# Editing a nanobody against thioredoxin reductase 3

The target was the glutaredoxin domain of human thioredoxin reductase 3.

Target sequence: RRHLVGLIERSRVVIFSKSYCPHSTRVKELFSSLGVECNVLELDQVDDGARVQEVLSEITNQKTVPNIFVNKVHVGGCDQTFQAYQSGLLQKLLQEDLAYD

Starting nanobody, numbered sequentially along the chain: EVQLVESGGRLVRTGGSLRLSCAASGYTRYLAVSGWFRQAPGKEREVVAAILRRVNGTWYADSVKGRFTISRDNAKNTVYLQMNSLKPEDTAVYYCARARLAFLESPTESSADYWGQGTQVTVSS

Here is the predicted structure of the unmutated complex.
Amino acid sequence: RRHLVGLIERSRVVIFSKSYCPHSTRVKELFSSLGVECNVLELDQVDDGARVQEVLSEITNQKTVPNIFVNKVHVGGCDQTFQAYQSGLLQKLLQEDLAYD
Amino acid sequence: EVQLVESGGRLVRTGGSLRLSCAASGYTRYLAVSGWFRQAPGKEREVVAAILRRVNGTWYADSVKGRFTISRDNAKNTVYLQMNSLKPEDTAVYYCARARLAFLESPTESSADYWGQGTQVTVSS
């Protein structure tokens, strides 16, 4: 839990995904189109991926991937990320000053 | 160390209004969200409202939408809850909280890192 929260706090964008998931790919492409580098953790490619997903469910109440954080804000999954983009909220979250908090 | 202090809770009549304040001390710029929770006697603590520190993002429980407004003054490091059209069922101890992580869809109690001591709000008929 503390390790996972630390990763989220130090990353501008964190995507918890699985390498074969088309929804995760769509989200990665959205951030790429905005010129935003993402910290991606592929849960199907790490030994403790199931443990990580269980902890994410406890923290976020979301059991699915992709699971996205932007500047300490849990945005949700693919649908929620695109909704935030369409409303302009995602762009505002990305413009937060990362240099210091 | 971060400390949160609520104020403004008192006895008010049904239909009345009340403004709660939560002043924070210490370094709080890393705390992404502030929230108000309440606990009525014999009930579990529930989230009432939440606000993001840097953008216009707010969340309200269905039971208070249209009646309560959360706001913030970052220069004073203070978060407010304006409560209008108060009902007896709003009677509770109100707690402010802040957290490192914010949740756009559903803030949860388990995410809070710092809590205030609580302030009593009592709504009489």

All structures and effects on binding described here were computational predictions, not measurements.

## The binder's three CDR loops

Round 1 combined Y30W in CDR1 with A102N and F103Q in CDR3. The starting design had no reliable placement on the target, so the old residues had no assignable contacts. The binder bearing these edits was predicted to underperform the start. It could not be placed either, leaving the loss unexplained.

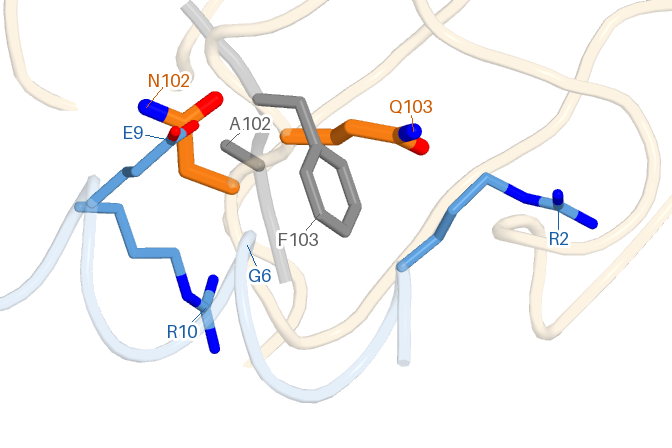
Binder edits A102N and F103Q near target Arg2, Glu9 and Arg10, with the old binder laid onto the new pose (old side chains gray, new orange, target residues blue). Only one of the repeated predictions is pictured each time, with dashes for its possible hydrogen bonds; some don't hold up in repeat predictions, and the text doesn't count them.

Round 2 tried Y30N, R54F and L101I, one edit per loop, again without known starting contacts. In the model, they probably reduced binding. The pose stayed uncertain and offered no explanation.

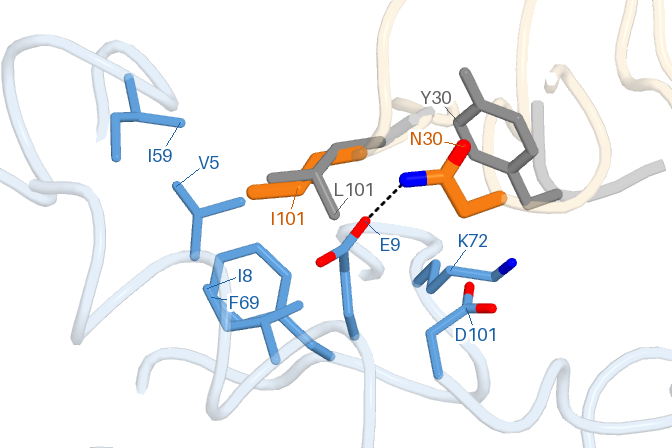
Binder edits L101I and Y30N with target Val5, Ile8, Lys72 and Asp101.

Round 3 introduced V55N in CDR2 with A102M and F103L in CDR3 of the same unplaced binder. These edits weakened predicted binding. No dependable pose emerged to suggest why, and the start remained the working design.

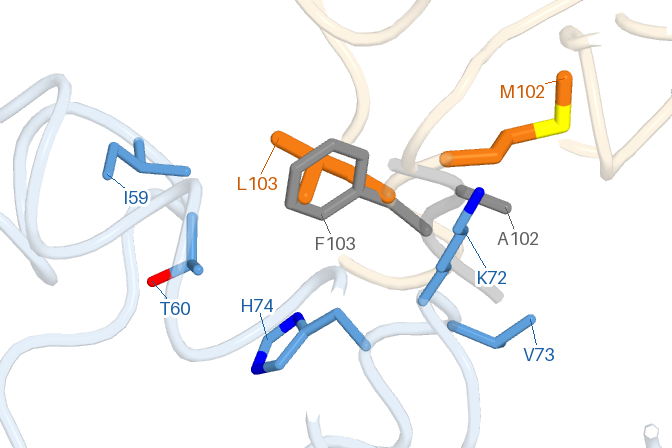
Binder edits F103L and A102M with target Ile59, Thr60, Val73 and His74.

Round 4 paired G57Y in CDR2 with S111N in CDR3, where neither old residue had a known partner. Carrying both, the binder was predicted to interact far more strongly, and it became the working design. In a now well-defined pose, Tyr57 rested on target Leu89, while Asn111 grazed target Ile59. An aromatic ring can cover a leucine as glycine cannot, which may have helped, although neither edit was tested alone.

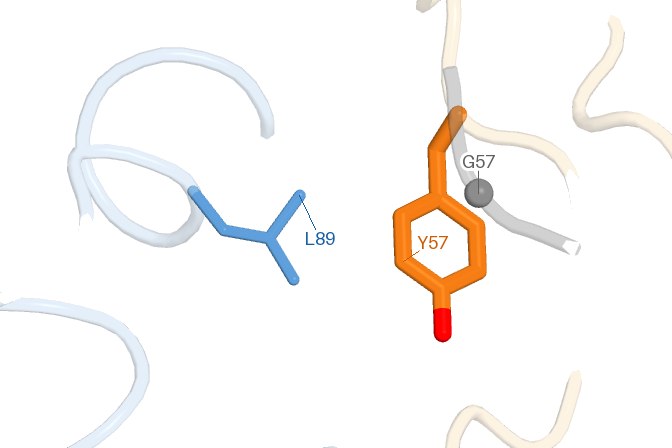
Binder edit G57Y with target Leu89.

## The target strand around His74

Round 5 made Y30S, N56D and A102G. Binder Tyr30 had a backbone hydrogen bond to target Lys72, and Asn56 had no lasting partner. Ala102 touched target Val73 and paired its backbone with those of target Lys72 and His74. The variant was predicted to perform like the working design and was not kept. Ser30 bonded to target Lys72 and Asp101, while Gly102 retained the pairing without touching Val73. Elsewhere, binder Arg53 and Arg54 gained contacts, but Arg100 lost a salt bridge and Leu104 a backbone bond, so the changes may have cancelled.

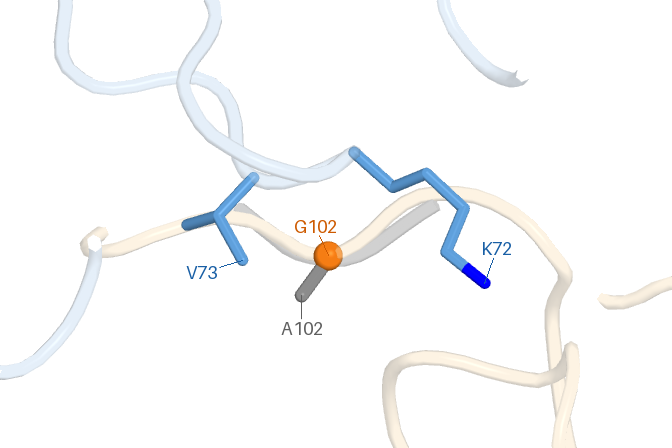
Binder edit A102G with target Lys72 and Val73.

Round 6 tested Y57W and L104M. Tyr57 lay against target Leu89, while Leu104 in CDR3 covered target Val73, Val75 and Leu89 and bonded backbone to backbone with His74. These edits did not appreciably alter computed binding and were set aside. Trp57 and Met104 preserved those contacts, suggesting that this hydrophobic patch accepted similar side chains.

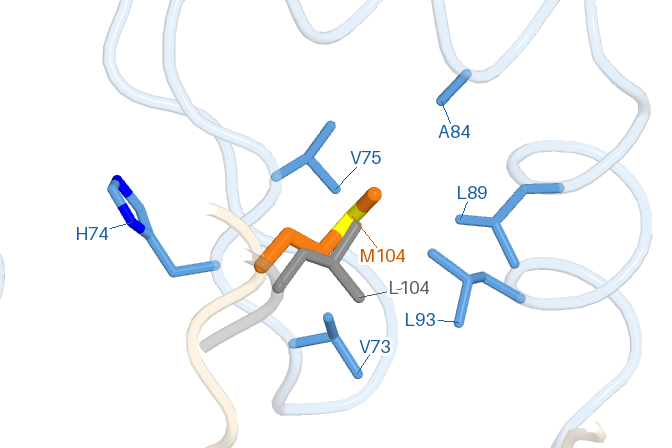
Binder edit L104M with target Val73, His74, Val75 and Leu89.

## The target's first helix and the surrounding surface

Round 7 combined Y30V with L101E. Tyr30 supplied the backbone bond to target Lys72, and Leu101 in CDR3 nestled against target Ile8 and Lys72. The two loop edits greatly weakened predicted binding and were dropped. The binder could no longer be placed reliably. Burying a charge against isoleucine was a plausible cause, though Val30 may have contributed.

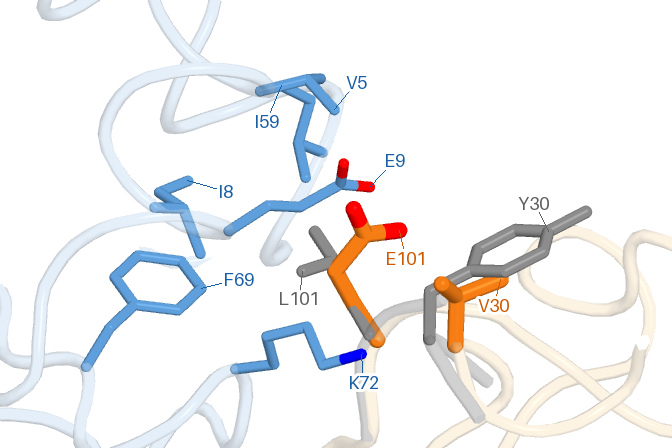
Binder edits L101E and Y30V with target Val5, Ile8, Glu9 and Lys72.

Round 8 paired L101E with N111F, replacing the same leucine and the asparagine that brushed target Ile59. The resulting interaction was predicted to be far weaker than that of the working design. Again there was no dependable pose. Since both this variant and the previous one contained Glu101, the position probably needed a nonpolar side chain, although L101E was never isolated.

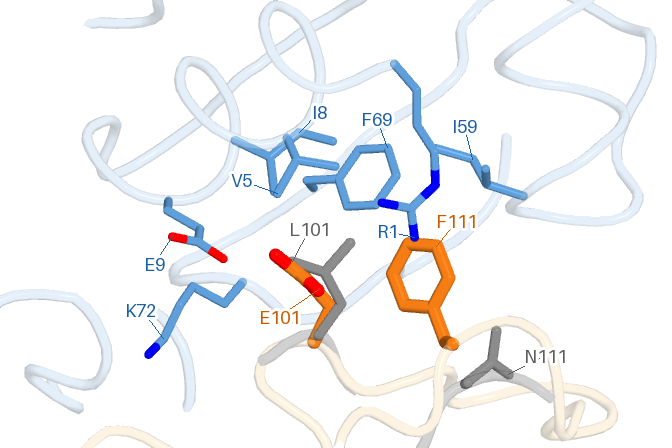
Binder edits L101E and N111F with target Arg1, Ile8, Ile59 and Lys72.

Round 9 made A102G and E105F in CDR3. Ala102 lay along target Lys72, Val73 and His74, while Glu105 only skimmed target Gln80. The binder bearing this pair underperformed the working design in the prediction. It adopted a different pose, with Phe105 against target Gln83 and Ala84 and Gly102 just reaching Gln80. A new hydrophobic side chain on a more flexible loop may have favored that arrangement at the expense of the backbone pairing.

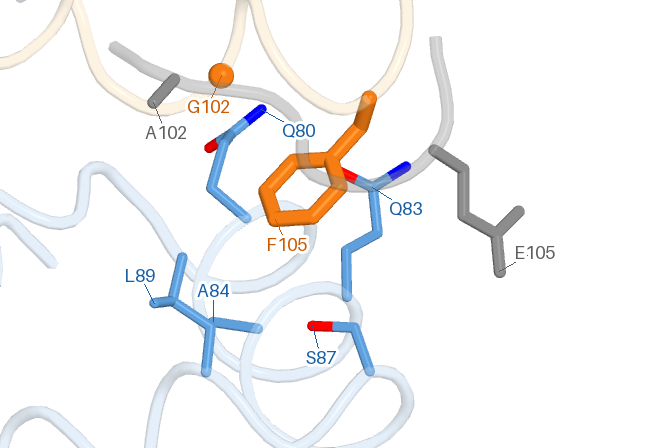
Binder edits E105F and A102G near target Gln80, Gln83 and Ala84, with the old binder laid onto the new pose.

## The target's acidic tail and the loop at Asn61

Round 10 replaced two binder arginines through R54F and R100H. Arg54 in CDR2 touched target Asp97 and formed a salt bridge with target Asp101, while Arg100 in CDR3 formed one with target Glu9. The edits reduced modelled binding and were discarded. Phe54 lay against target Glu96, Leu98 and Tyr100, and His100 still touched Glu9 and hydrogen-bonded to it. These contacts probably could not replace the charge pairing with acidic surfaces.

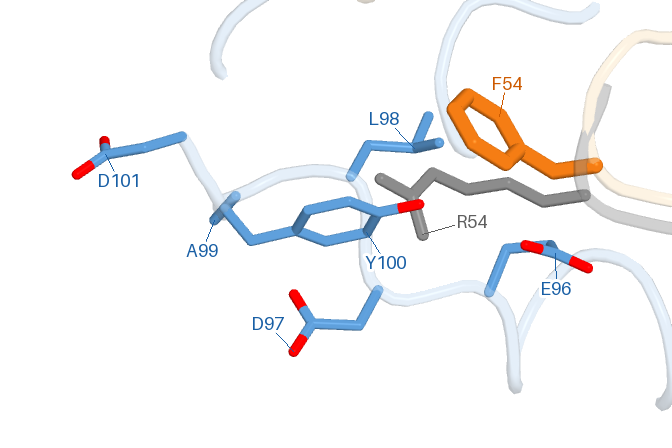
Binder edit R54F with target Glu96, Asp97, Leu98, Tyr100 and Asp101.

Round 11 joined A102G to T108R, also in CDR3. Ala102 held its backbone pairing and its contact with target Val73, whereas Thr108 had no consistent partner. These CDR3 edits strengthened predicted binding and entered the working design. Gly102 kept the pairing, Arg108 reached target Asn61, and binder Asn111 gained a hydrogen bond to target Arg1. Arginine's reach may have extended the interface. Glycine had now appeared in unchanged, weaker and stronger variants, so its own contribution remained unclear.

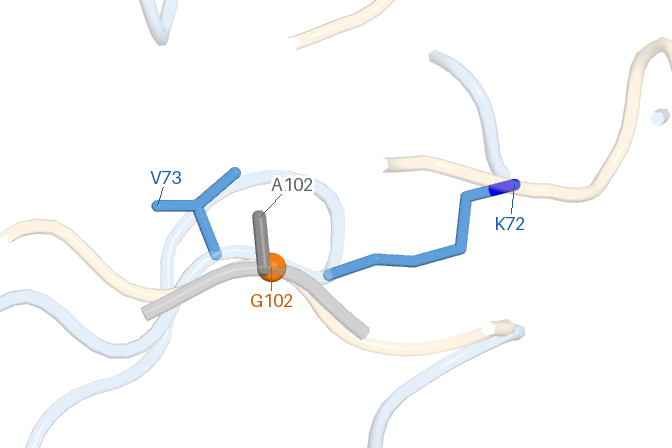
Binder edit A102G with target Lys72 and Val73.

## The target surface from Lys72 to Leu93

Round 12 introduced Y30G, P107I and E109P. Tyr30 made its backbone bond to target Lys72, while Pro107 and Glu109 in CDR3 had no persistent contacts. Carrying all three edits, the binder formed a stronger predicted interaction and became the working design. Gly30 kept the bond, Ile107 and Pro109 found no regular partners, and Asn111 lost its bond to target Arg1. The contacts did not explain the gain, which may have reflected loop shape.

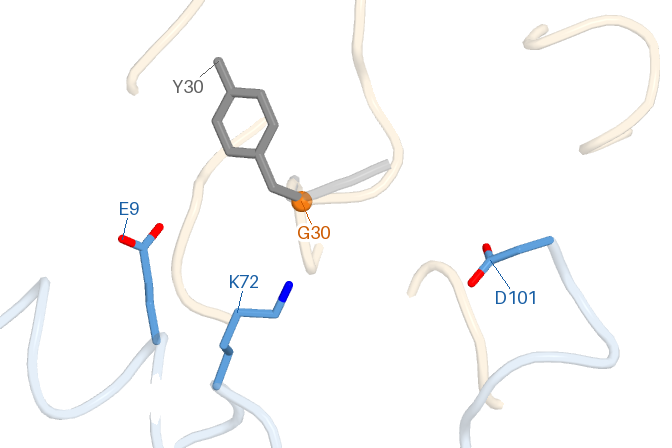
Binder edit Y30G with target Glu9, Lys72 and Asp101.

Round 13 tried G102L and L104W. Gly102 paired with the target backbone at Lys72 and His74, while Leu104 bonded to His74 and covered Val73, Val75 and Leu89. In this binder, the edits sharply reduced predicted binding and were rejected. No reliable pose remained. One or both larger side chains may have prevented the close approach that backbone pairing requires.

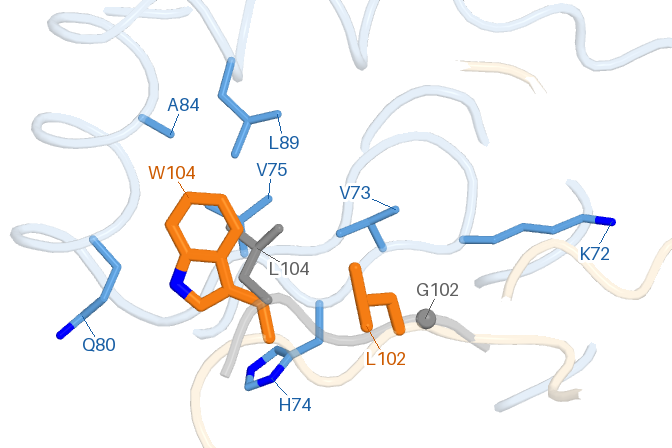
Binder edits L104W and G102L with target Lys72, Val73, His74, Val75 and Leu89.

Round 14 made R54L and V55H in CDR2. In the working design, Arg54 now leaned on target Glu96, and Val55 on target Lys92 and Leu93. The binder bearing these edits was predicted to fall far short of the working design. Leu54 touched target Asp97, while His55 stayed against Lys92 and Leu93 and hydrogen-bonded to their backbone. Binder Arg53 also gained a hydrogen bond, but Leu104 lost its bond to target His74. That loss, together with less positive charge beside the acidic tail, may have outweighed the new bonds.

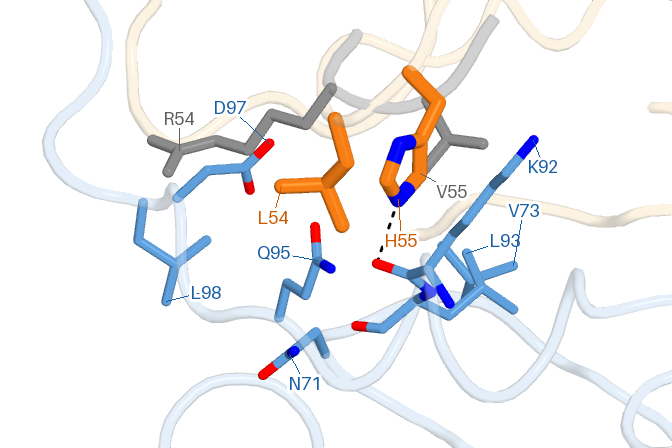
Binder edits R54L and V55H with target Lys92, Leu93 and Asp97.

## The whole interface

The best design was that of round 12, which carried Y30G, G57Y, A102G, P107I, T108R, E109P and S111N and was predicted to bind far better than the start.

Final sequence: EVQLVESGGRLVRTGGSLRLSCAASGYTRGLAVSGWFRQAPGKEREVVAAILRRVNYTWYADSVKGRFTISRDNAKNTVYLQMNSLKPEDTAVYYCARARLGFLESIRPSNADYWGQGTQVTVSS

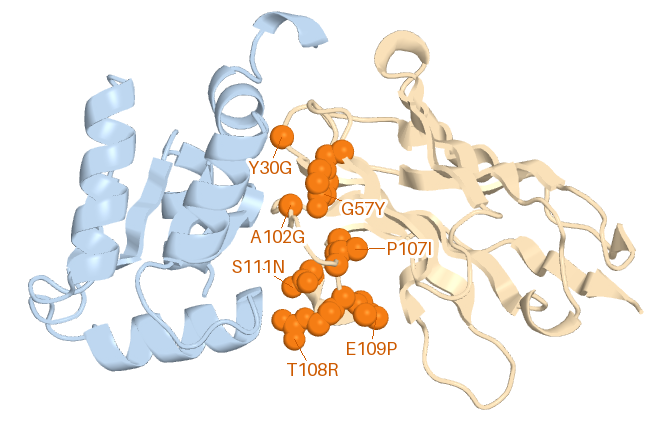
The final complex, with the target pale blue, the binder pale orange and side chains that differ from the start as orange spheres.

The predictions favored a CDR3 lying close along the target strand, with binder position 102 pairing with the backbone of target Lys72 and His74, and position 104 with that of His74. Glycine or alanine suited 102, and leucine or methionine suited 104. Hydrophobic binder side chains surrounded this pairing: Leu101 met target Val5 and Ile8, Phe103 met target Ile59, Thr60 and His74, and Leu52 met target Val73. In addition, Val55 lay on target Lys92 and Leu93, and tyrosine or tryptophan at 57 covered target Leu89.

Around that core, the favored design used arginines. Binder Arg29 and Arg100 formed salt bridges with target Asp101 and Glu9, respectively, Arg54 lay against target Glu96, and Arg108 bonded to the target backbone at Glu58 and Ile59, joined at Ile59 by binder Asn111. Position 30 needed only its backbone to engage target Lys72.

Although edits always came in groups, the predictions argued against a negative charge at binder position 101, bulky side chains at both 102 and 104, phenylalanine at 105 alongside Gly102, and replacing the arginines that faced acidic target residues.